Designing a nanobody against ribosomal protein L30

The surface this nanobody covers is a stretch of beta strand, with neighboring strands and loops, on 50S ribosomal protein L30 from Nitrospiraceae. It mixes small hydrophobic side chains with glutamines and basic residues. Every structure and binding effect described here comes from computation, not experiment.

Target: MSSAKKNEVSCLVIKLKRSPIGSNKNIRLILKGLGLRRMQQVVQRPDTKQVQGLVDKVKHLVEVTHP

Starting nanobody: QVQLVESGGGLVQAGGSLRLSCAVSGRTLIPLTLGWFRQAPGKEREFVATILELLDKILYADSVKGRFTISRDTAKNMVFLQMNSLKIEDTALYYCAVALDADIGLATRPSFYDYWGQGTQVTVSS

Co-folded model of the target and the binder:
Amino acid sequence: MSSAKKNEVSCLVIKLKRSPIGSNKNIRLILKGLGLRRMQQVVQRPDTKQVQGLVDKVKHLVEVTHP
Amino acid sequence: QVQLVESGGGLVQAGGSLRLSCAVSGRTLIPLTLGWFRQAPGKEREFVATILELLDKILYADSVKGRFTISRDTAKNMVFLQMNSLKIEDTALYYCAVALDADIGLATRPSFYDYWGQGTQVTVSS
Repeated sequence: MSSAKKNEVSCLVIKLKRSPIGSNKNIRLILKGLGLRRMQQVVQRPDTKQVQGLVDKVKHLVEVTHP
Repeated sequence: QVQLVESGGGLVQAGGSLRLSCAVSGRTLIPLTLGWFRQAPGKEREFVATILELLDKILYADSVKGRFTISRDTAKNMVFLQMNSLKIEDTALYYCAVALDADIGLATRPSFYDYWGQGTQVTVSS
């Protein structure tokens, strides 16, 4: 069982820096997939290629840091 | 692998004060939401107070506003709950809880929190 992914996978801290109001459907779906619905939240996600790809598509709306 | 250990509970007369502490330990997780919940016998676990890091926001349940103060010592990874003007209805098992994310709209919900302590009992007598 547990090929426990070692905690060597770092995390991304992702916060909206601009309102997503007016964004097209694809942008809204990406934000939903990251868990970002509004300006009053910050999410922490694994720094994987999948997450990086999503973040790249919404880079104009988000602030991303490594904790 | 975040571990939470509460302390500071006890028996206190109505009108008195207690300070609860929560030691937060873990290797690689930096929680963004740190809060206190409580549960009286026969009741649902209810929100008391929370700190949302990076959003610079502190939330309190209406029933404790002005009487309870949540605070944090980041250097020591400690969360505190100062409880003043205690009432008999504050009697409960108090839990420290943390979440990896921060969300003002969800931070009052127990289901938002990822890790929980075992709780410390606060009993307020008349």

Numbering is sequential along each chain, without an antibody scheme. At the start, the binder's CDR3 runs along the target strand, with A102 and I104 pairing backbone to backbone with target V42 and Q40. Binder D101 and D103 form salt bridges with target R45 and R38, while CDR1 and CDR2 supply hydrophobic side chains around target V42. Each design is made from, and compared with, the best design so far.

Design 1. Q: What do I30P and L32R in CDR1 do alongside D103Y in CDR3? A: They are expected to give a much weaker binder. Originally, binder I30 touches target P67 and hydrogen-bonds to Q44 through its backbone, L32 rests on V42, and D103 engages R38 and Q41. The variant cannot be placed reliably, so its contacts are unknown. Proline's lack of a backbone NH, or a charge beside valine, could be responsible.

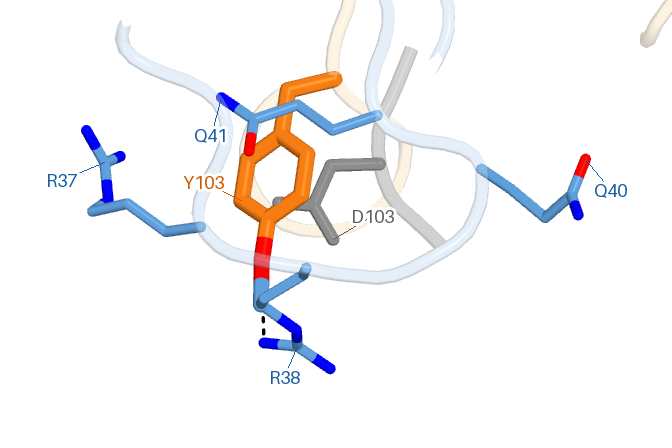
D103Y near target R37, R38, Q40 and Q41, with the old side chain gray, the new one orange and target residues blue. In every panel, a dashed line is a polar contact in that particular model; the description keeps to bonds found in a majority of the models.

Design 2. Q: How does the binder respond to L32I and I104V? A: Predicted binding is essentially unchanged, and neither edit is kept. I32 reaches target V13 and Q44 as well as V42. V104 retains the backbone bond and contact with target Q40. Both swaps preserve aliphatic character, which may explain the tolerance.

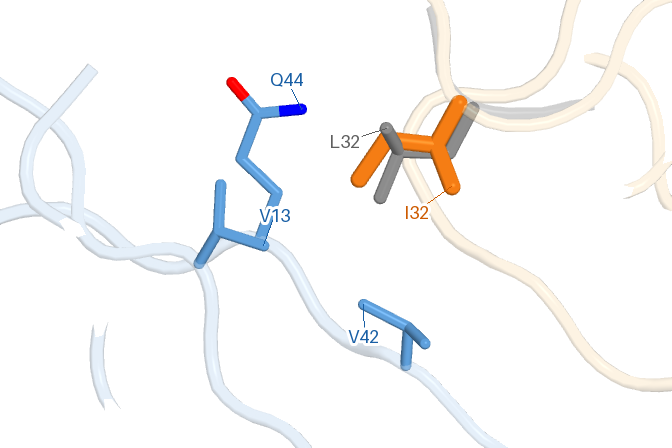
L32I beside target V13, V42 and Q44.

Design 3. Q: Suppose we combine I30S, L55F and L100V, one in each CDR? A: The set is predicted to destabilize the complex, and its binding geometry is uncertain. Binder L55 lies across target Q40, Q41 and V42, where a rigid ring may fit poorly. Serine also offers target P67 less hydrophobic surface. Binder L100 bonds to target Q44 through its backbone, which valine could in principle still do.

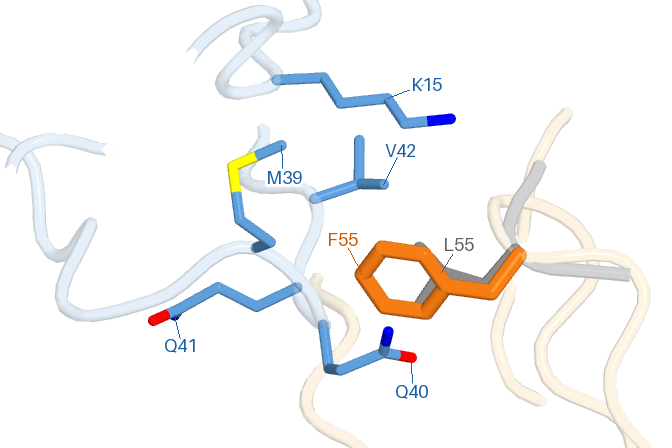
L55F, laid onto the earlier design's pose, with target K15, Q40, Q41 and V42.

Design 4. Q: What follows from L34V in CDR1 with L54Y in CDR2? A: The pair is computed to be neutral and is not adopted. Position 34 has no lasting target contact either way. Y54 gives up leucine's backbone hydrogen bond to target K15, keeps V42 and adds V13 and T65, while binder L32 also reaches V13. Broader coverage may simply offset the lost bond.

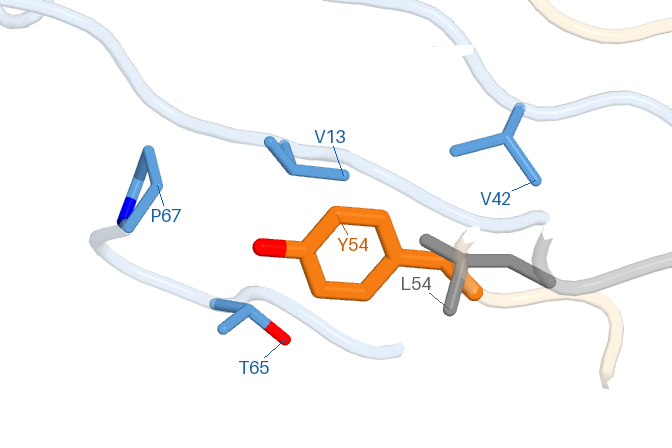
L54Y with target V13, V42, T65 and P67.

Design 5. Q: And L55Y, L100F and D101R together? A: These are expected to hurt, and no dependable pose emerges. Binder D101 touches target V43, bonds to the backbone of Q44 and pairs with R45. Arginine would turn that attraction into repulsion, a plausible cost, although the rings at 55 and 100 could also contribute.

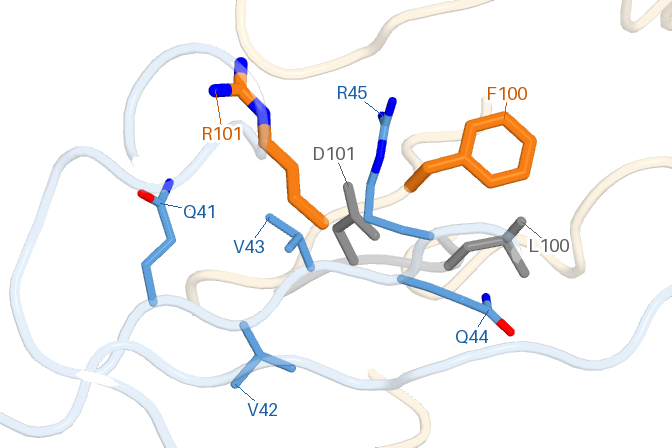
D101R and L100F along target Q41, V42, V43, Q44 and R45.

Design 6. Q: What if L32A accompanies L55Y? A: The result is computed to be strongly unfavorable. Both original leucines lean on target V42. Shortening one and enlarging the other may spoil their fit around it, but the variant's placement is too uncertain to tell.

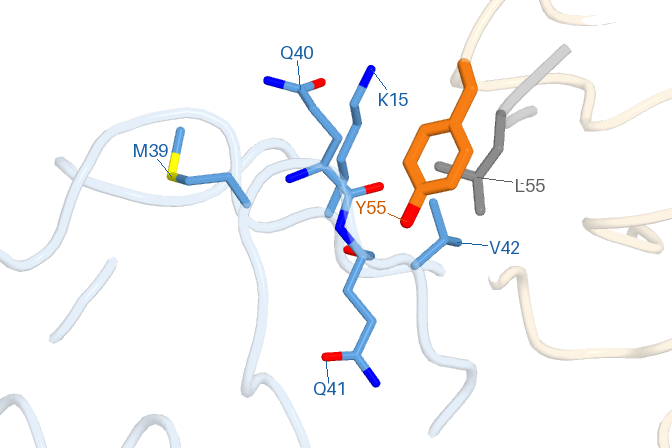
L55Y near target K15, Q40, Q41 and V42.

Design 7. Q: How do L54Y, D103Y and L106A fare as a set? A: This is expected to be a stronger binder, and all three edits carry forward. Y54 again covers target V13, V42 and T65. Y103 lies against target R38 and Q41, replacing aspartate's salt bridge and hydrogen bond, and A106 drops leucine's faint touch on R38. Binder L32 gains target V43 and L55 gains K15. However, D101 loses its bonds to target Q44 and R45, and I104 its backbone bond to Q40. Better packing may outweigh these polar losses, though no single edit can be credited.

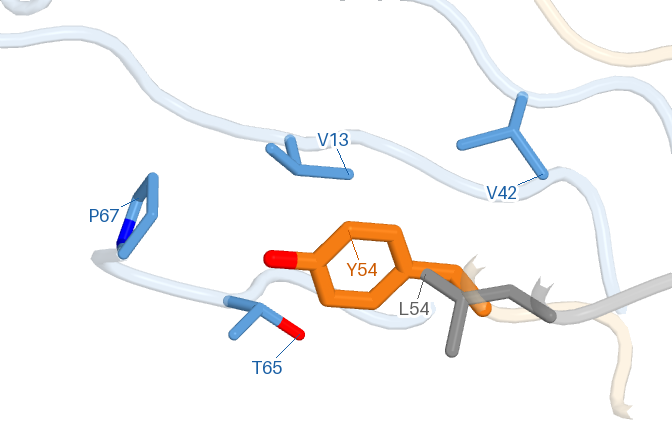
L54Y against target V13, V42, T65 and P67.

Design 8. Q: From this new base, what comes of I30V and Y54G? A: They are predicted to destabilize the complex severely, leaving no trustworthy pose. Glycine removes the ring covering target V13, V42 and T65, and valine shortens the side chain beside target P67. Lost hydrophobic contact is a reasonable guess.

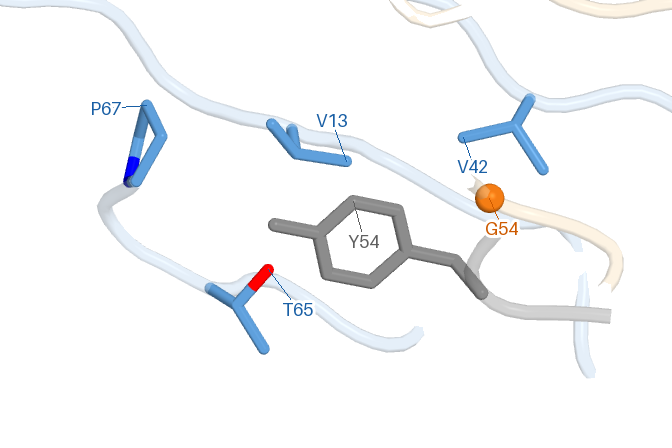
Y54G with target V13, V42, T65 and P67.

Design 9. Q: What about L55F, A102V and the reversion Y103D? A: A much weaker binder is expected, with its orientation unresolved. Binder A102 touches target V42 while pairing with its backbone, and L55 sits against K15, Q40 and V42. Extra bulk at both could crowd the strand, while aspartate gives up the ring against target R38 and Q41.

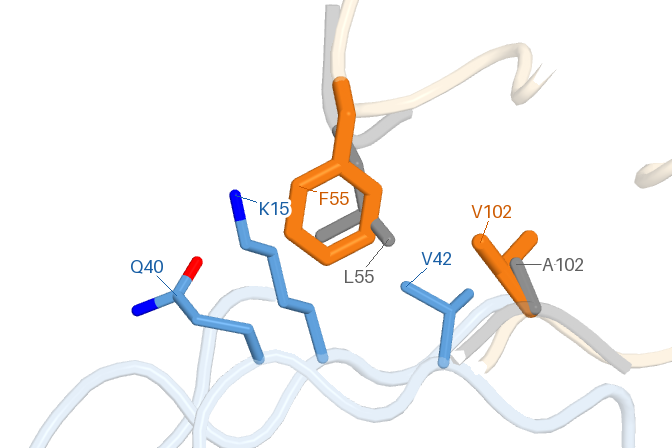
L55F and A102V near target K15, Q40 and V42.

Design 10. Q: Where do L32M, L55I and D101L take us? A: The combination is expected to hurt badly, and the model settles on no clear arrangement. Binder L32 had fitted among target V13, V42 and V43, L55 had rested on the strand, and D101 had only grazed it. All the replacements are hydrophobic, suggesting that hydrophobicity alone is insufficient.

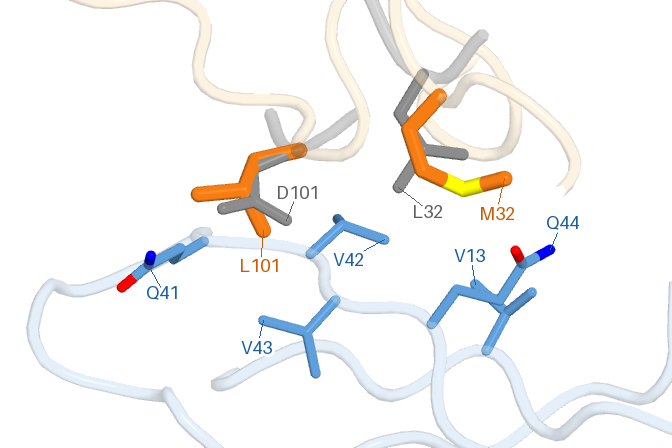
L32M and D101L with target V13, Q41, V42, V43 and Q44.

Design 11. Q: Now consider I30F, Y54L and A102G: what happens? A: They are computed to be highly unfavorable, with no reliable structure to inspect. Phenylalanine adds bulk beside target P67, and leucine withdraws the ring from V13 and T65. Glycine removes the methyl against target V42 and may loosen the paired backbone.

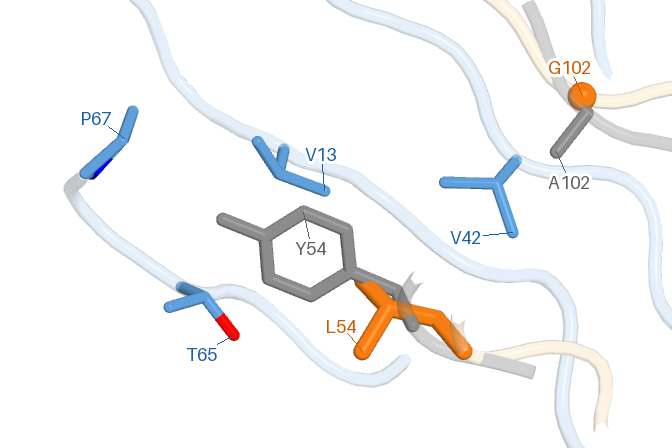
Y54L and A102G near target V13, V42, T65 and P67.

Design 12. Q: What is the effect of L32S, L55I and Y103T? A: Marked destabilization is predicted, and the new contacts cannot be established. Serine puts a small polar group where leucine met the target's valines. Isoleucine changes the branching beside target V42, and threonine offers R38 and Q41 less surface than tyrosine. Any of these could matter.

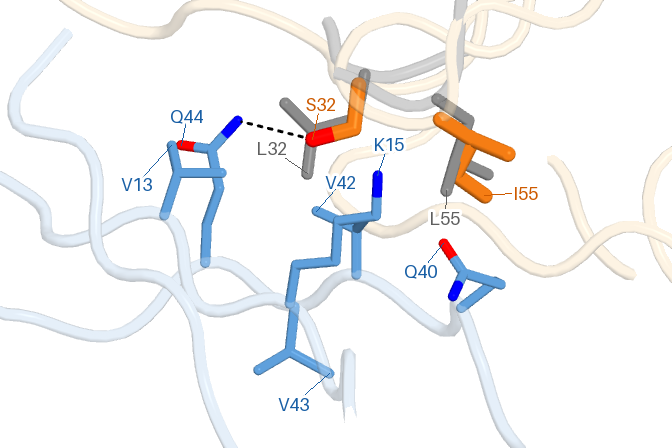
L55I and L32S with target V13, K15, Q40, V42 and Q44.

Design 13. Q: How do R27K and I30L in CDR1 combine with Y54M? A: This design is expected to be a far weaker binder and lacks a credible pose. Binder R27 only brushes target E8, and lysine keeps its charge. Suspicion therefore falls more on the altered shape beside target P67, or the missing ring over V13, V42 and T65.

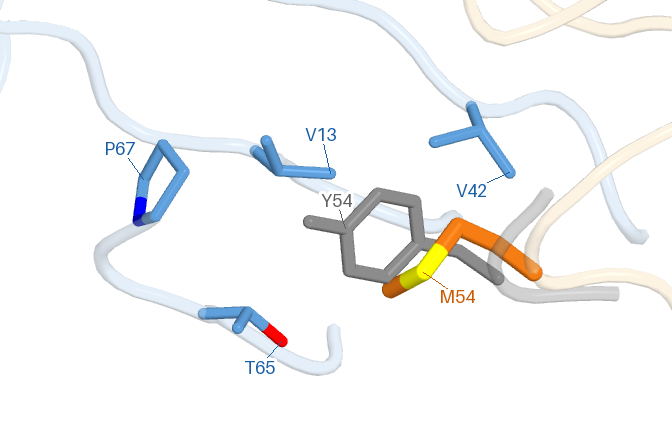
Y54M near target V13, V42, T65 and P67.

Design 14. Q: What do R27Y and L55Q bring? A: They are expected to hurt considerably, and the binder's position becomes uncertain. R27 had only marginal contact with target E8, whereas L55 was seated on K15, Q40 and V42. A polar amide in that seat seems the likelier cause.

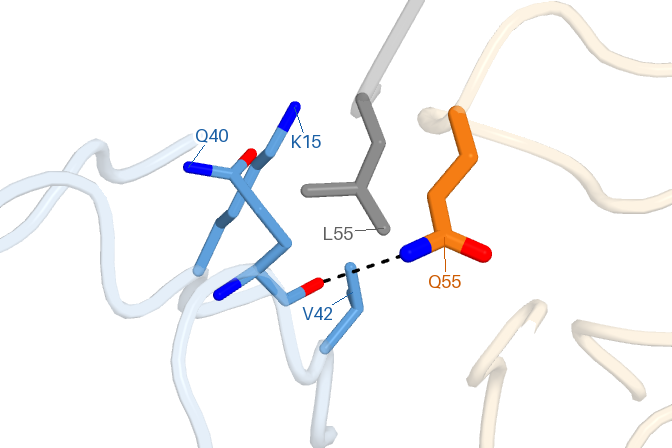
L55Q beside target K15, Q40 and V42.

Design 15. Q: What if we make R27G and L100R? A: The pair is computed to be unfavorable. G27 no longer grazes target E8, while R100 preserves the backbone bond to Q44. Binder D101 regains its bond to the backbone of Q44, but L32 loses target V43. That loss may contribute, though the contacts offer no clear explanation.

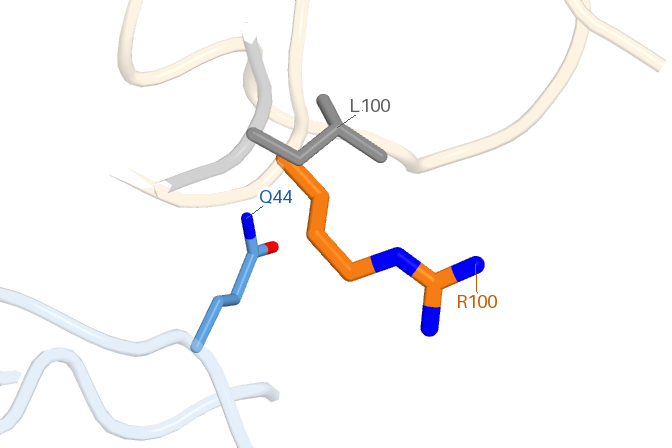
L100R beside target Q44.

Design 16. Q: How does L29V in CDR1 fare with A102R? A: The prediction is a greatly destabilized complex of uncertain geometry. Binder L29 scarcely reaches target Q44, but A102 sits directly against V42. A long, charged arginine may be hard to accommodate where the backbones pair.

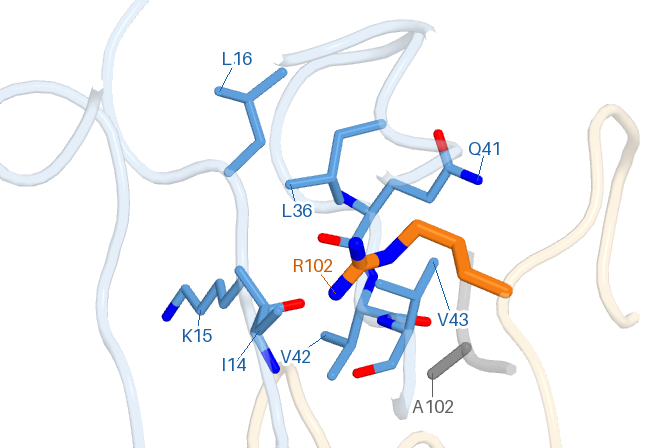
A102R, laid onto the earlier design's pose, with target K15, L36, Q41, V42 and V43.

Design 17. Q: What happens with D101E and G105R, both in CDR3? A: This is expected to be a much stronger binder, and both edits are kept. Where aspartate only skimmed target V42, V43 and Q44, E101 hydrogen-bonds to Q41 and rests against V43. Its extra methylene plausibly supplies the reach. Position 105 makes no persistent target contact before or after, but an indirect contribution from arginine cannot be excluded.

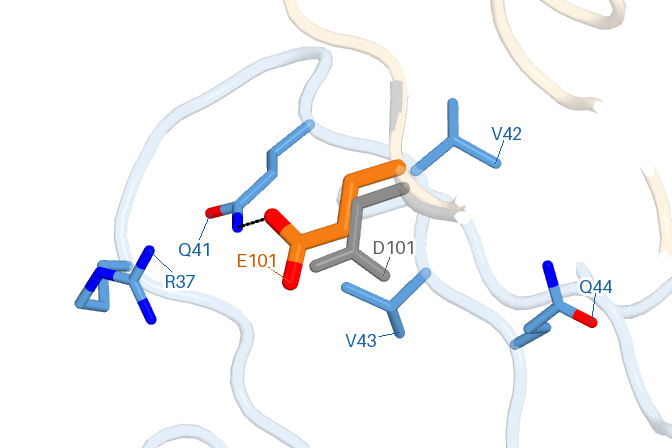
D101E with target R37, Q41, V42, V43 and Q44.

Design 18. Q: Building on that, what do L29F, L55N and A102V do? A: They are computed to be very unfavorable. F29 still just grazes target Q44, and V102 keeps its backbone pairing and contact with V42. N55 trades leucine's packing against target Q40 and V42 for a hydrogen bond to the Q40 backbone. Binder Y54 gains a backbone bond to target K15, while Y103 loses Q41. The new bonds apparently fail to repay the lost packing.

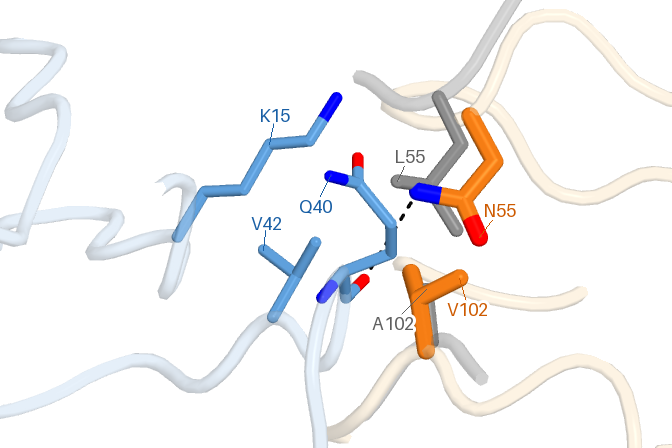
A102V and L55N near target K15, Q40 and V42.

Design 19. Q: What results from R27W, L29H and L55K? A: They are expected to hurt greatly, and the pose shifts. W27, at a position previously free of steady contact, meets target C11, Q44, R45 and P46. H29 moves from grazing Q44 to touching P67. Binder L32 gains target Q44, and E101 forms a salt bridge with R37. But K55 leaves target Q40 and V42, Y54 loses T65, and Y103 loses Q41. New contacts at the edge seem a poor exchange for central ones.

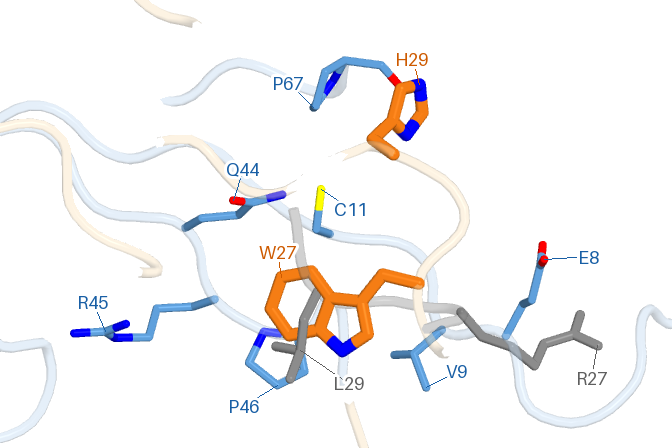
R27W and L29H, with the old binder laid onto the new pose, near target C11, Q44, R45, P46 and P67.

The best design overall is design 17, carrying L54Y, D101E, D103Y, G105R and L106A. It is predicted to bind far more strongly than the start, with moderate confidence in the modelled interface.

Final nanobody: QVQLVESGGGLVQAGGSLRLSCAVSGRTLIPLTLGWFRQAPGKEREFVATILEYLDKILYADSVKGRFTISRDTAKNMVFLQMNSLKIEDTALYYCAVALEAYIRAATRPSFYDYWGQGTQVTVSS

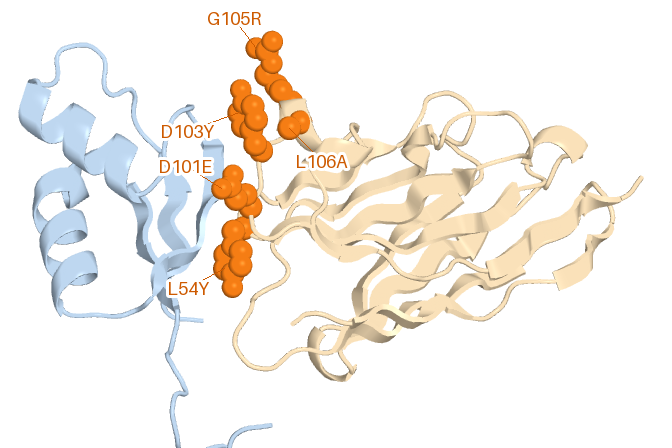
The final complex, with the target pale blue, the binder pale orange and side chains that differ from the start as orange spheres.

What, then, does this target want? The predictions favor a CDR3 paired with the target strand through a small A102 at V42, with glutamate at 101 reaching Q41 and V43 and tyrosine at 103 against R38 and Q41. Around it, they favor leucine, or perhaps isoleucine, at 32 on the target's valines, tyrosine at 54 over V13 and T65, and leucine at 55 on Q40 and V42. Binder I30 and L100 hold target Q44 through their backbones, with I30 also covering P67.

Every design that replaces I30, L55, L100 or A102 is predicted to be weaker, although edits always come in groups, so individual blame remains an inference. The predictions argue against small or charged residues at 32, against smaller replacements for the tyrosines, and against trading central packing for extra polar bonds or peripheral contacts.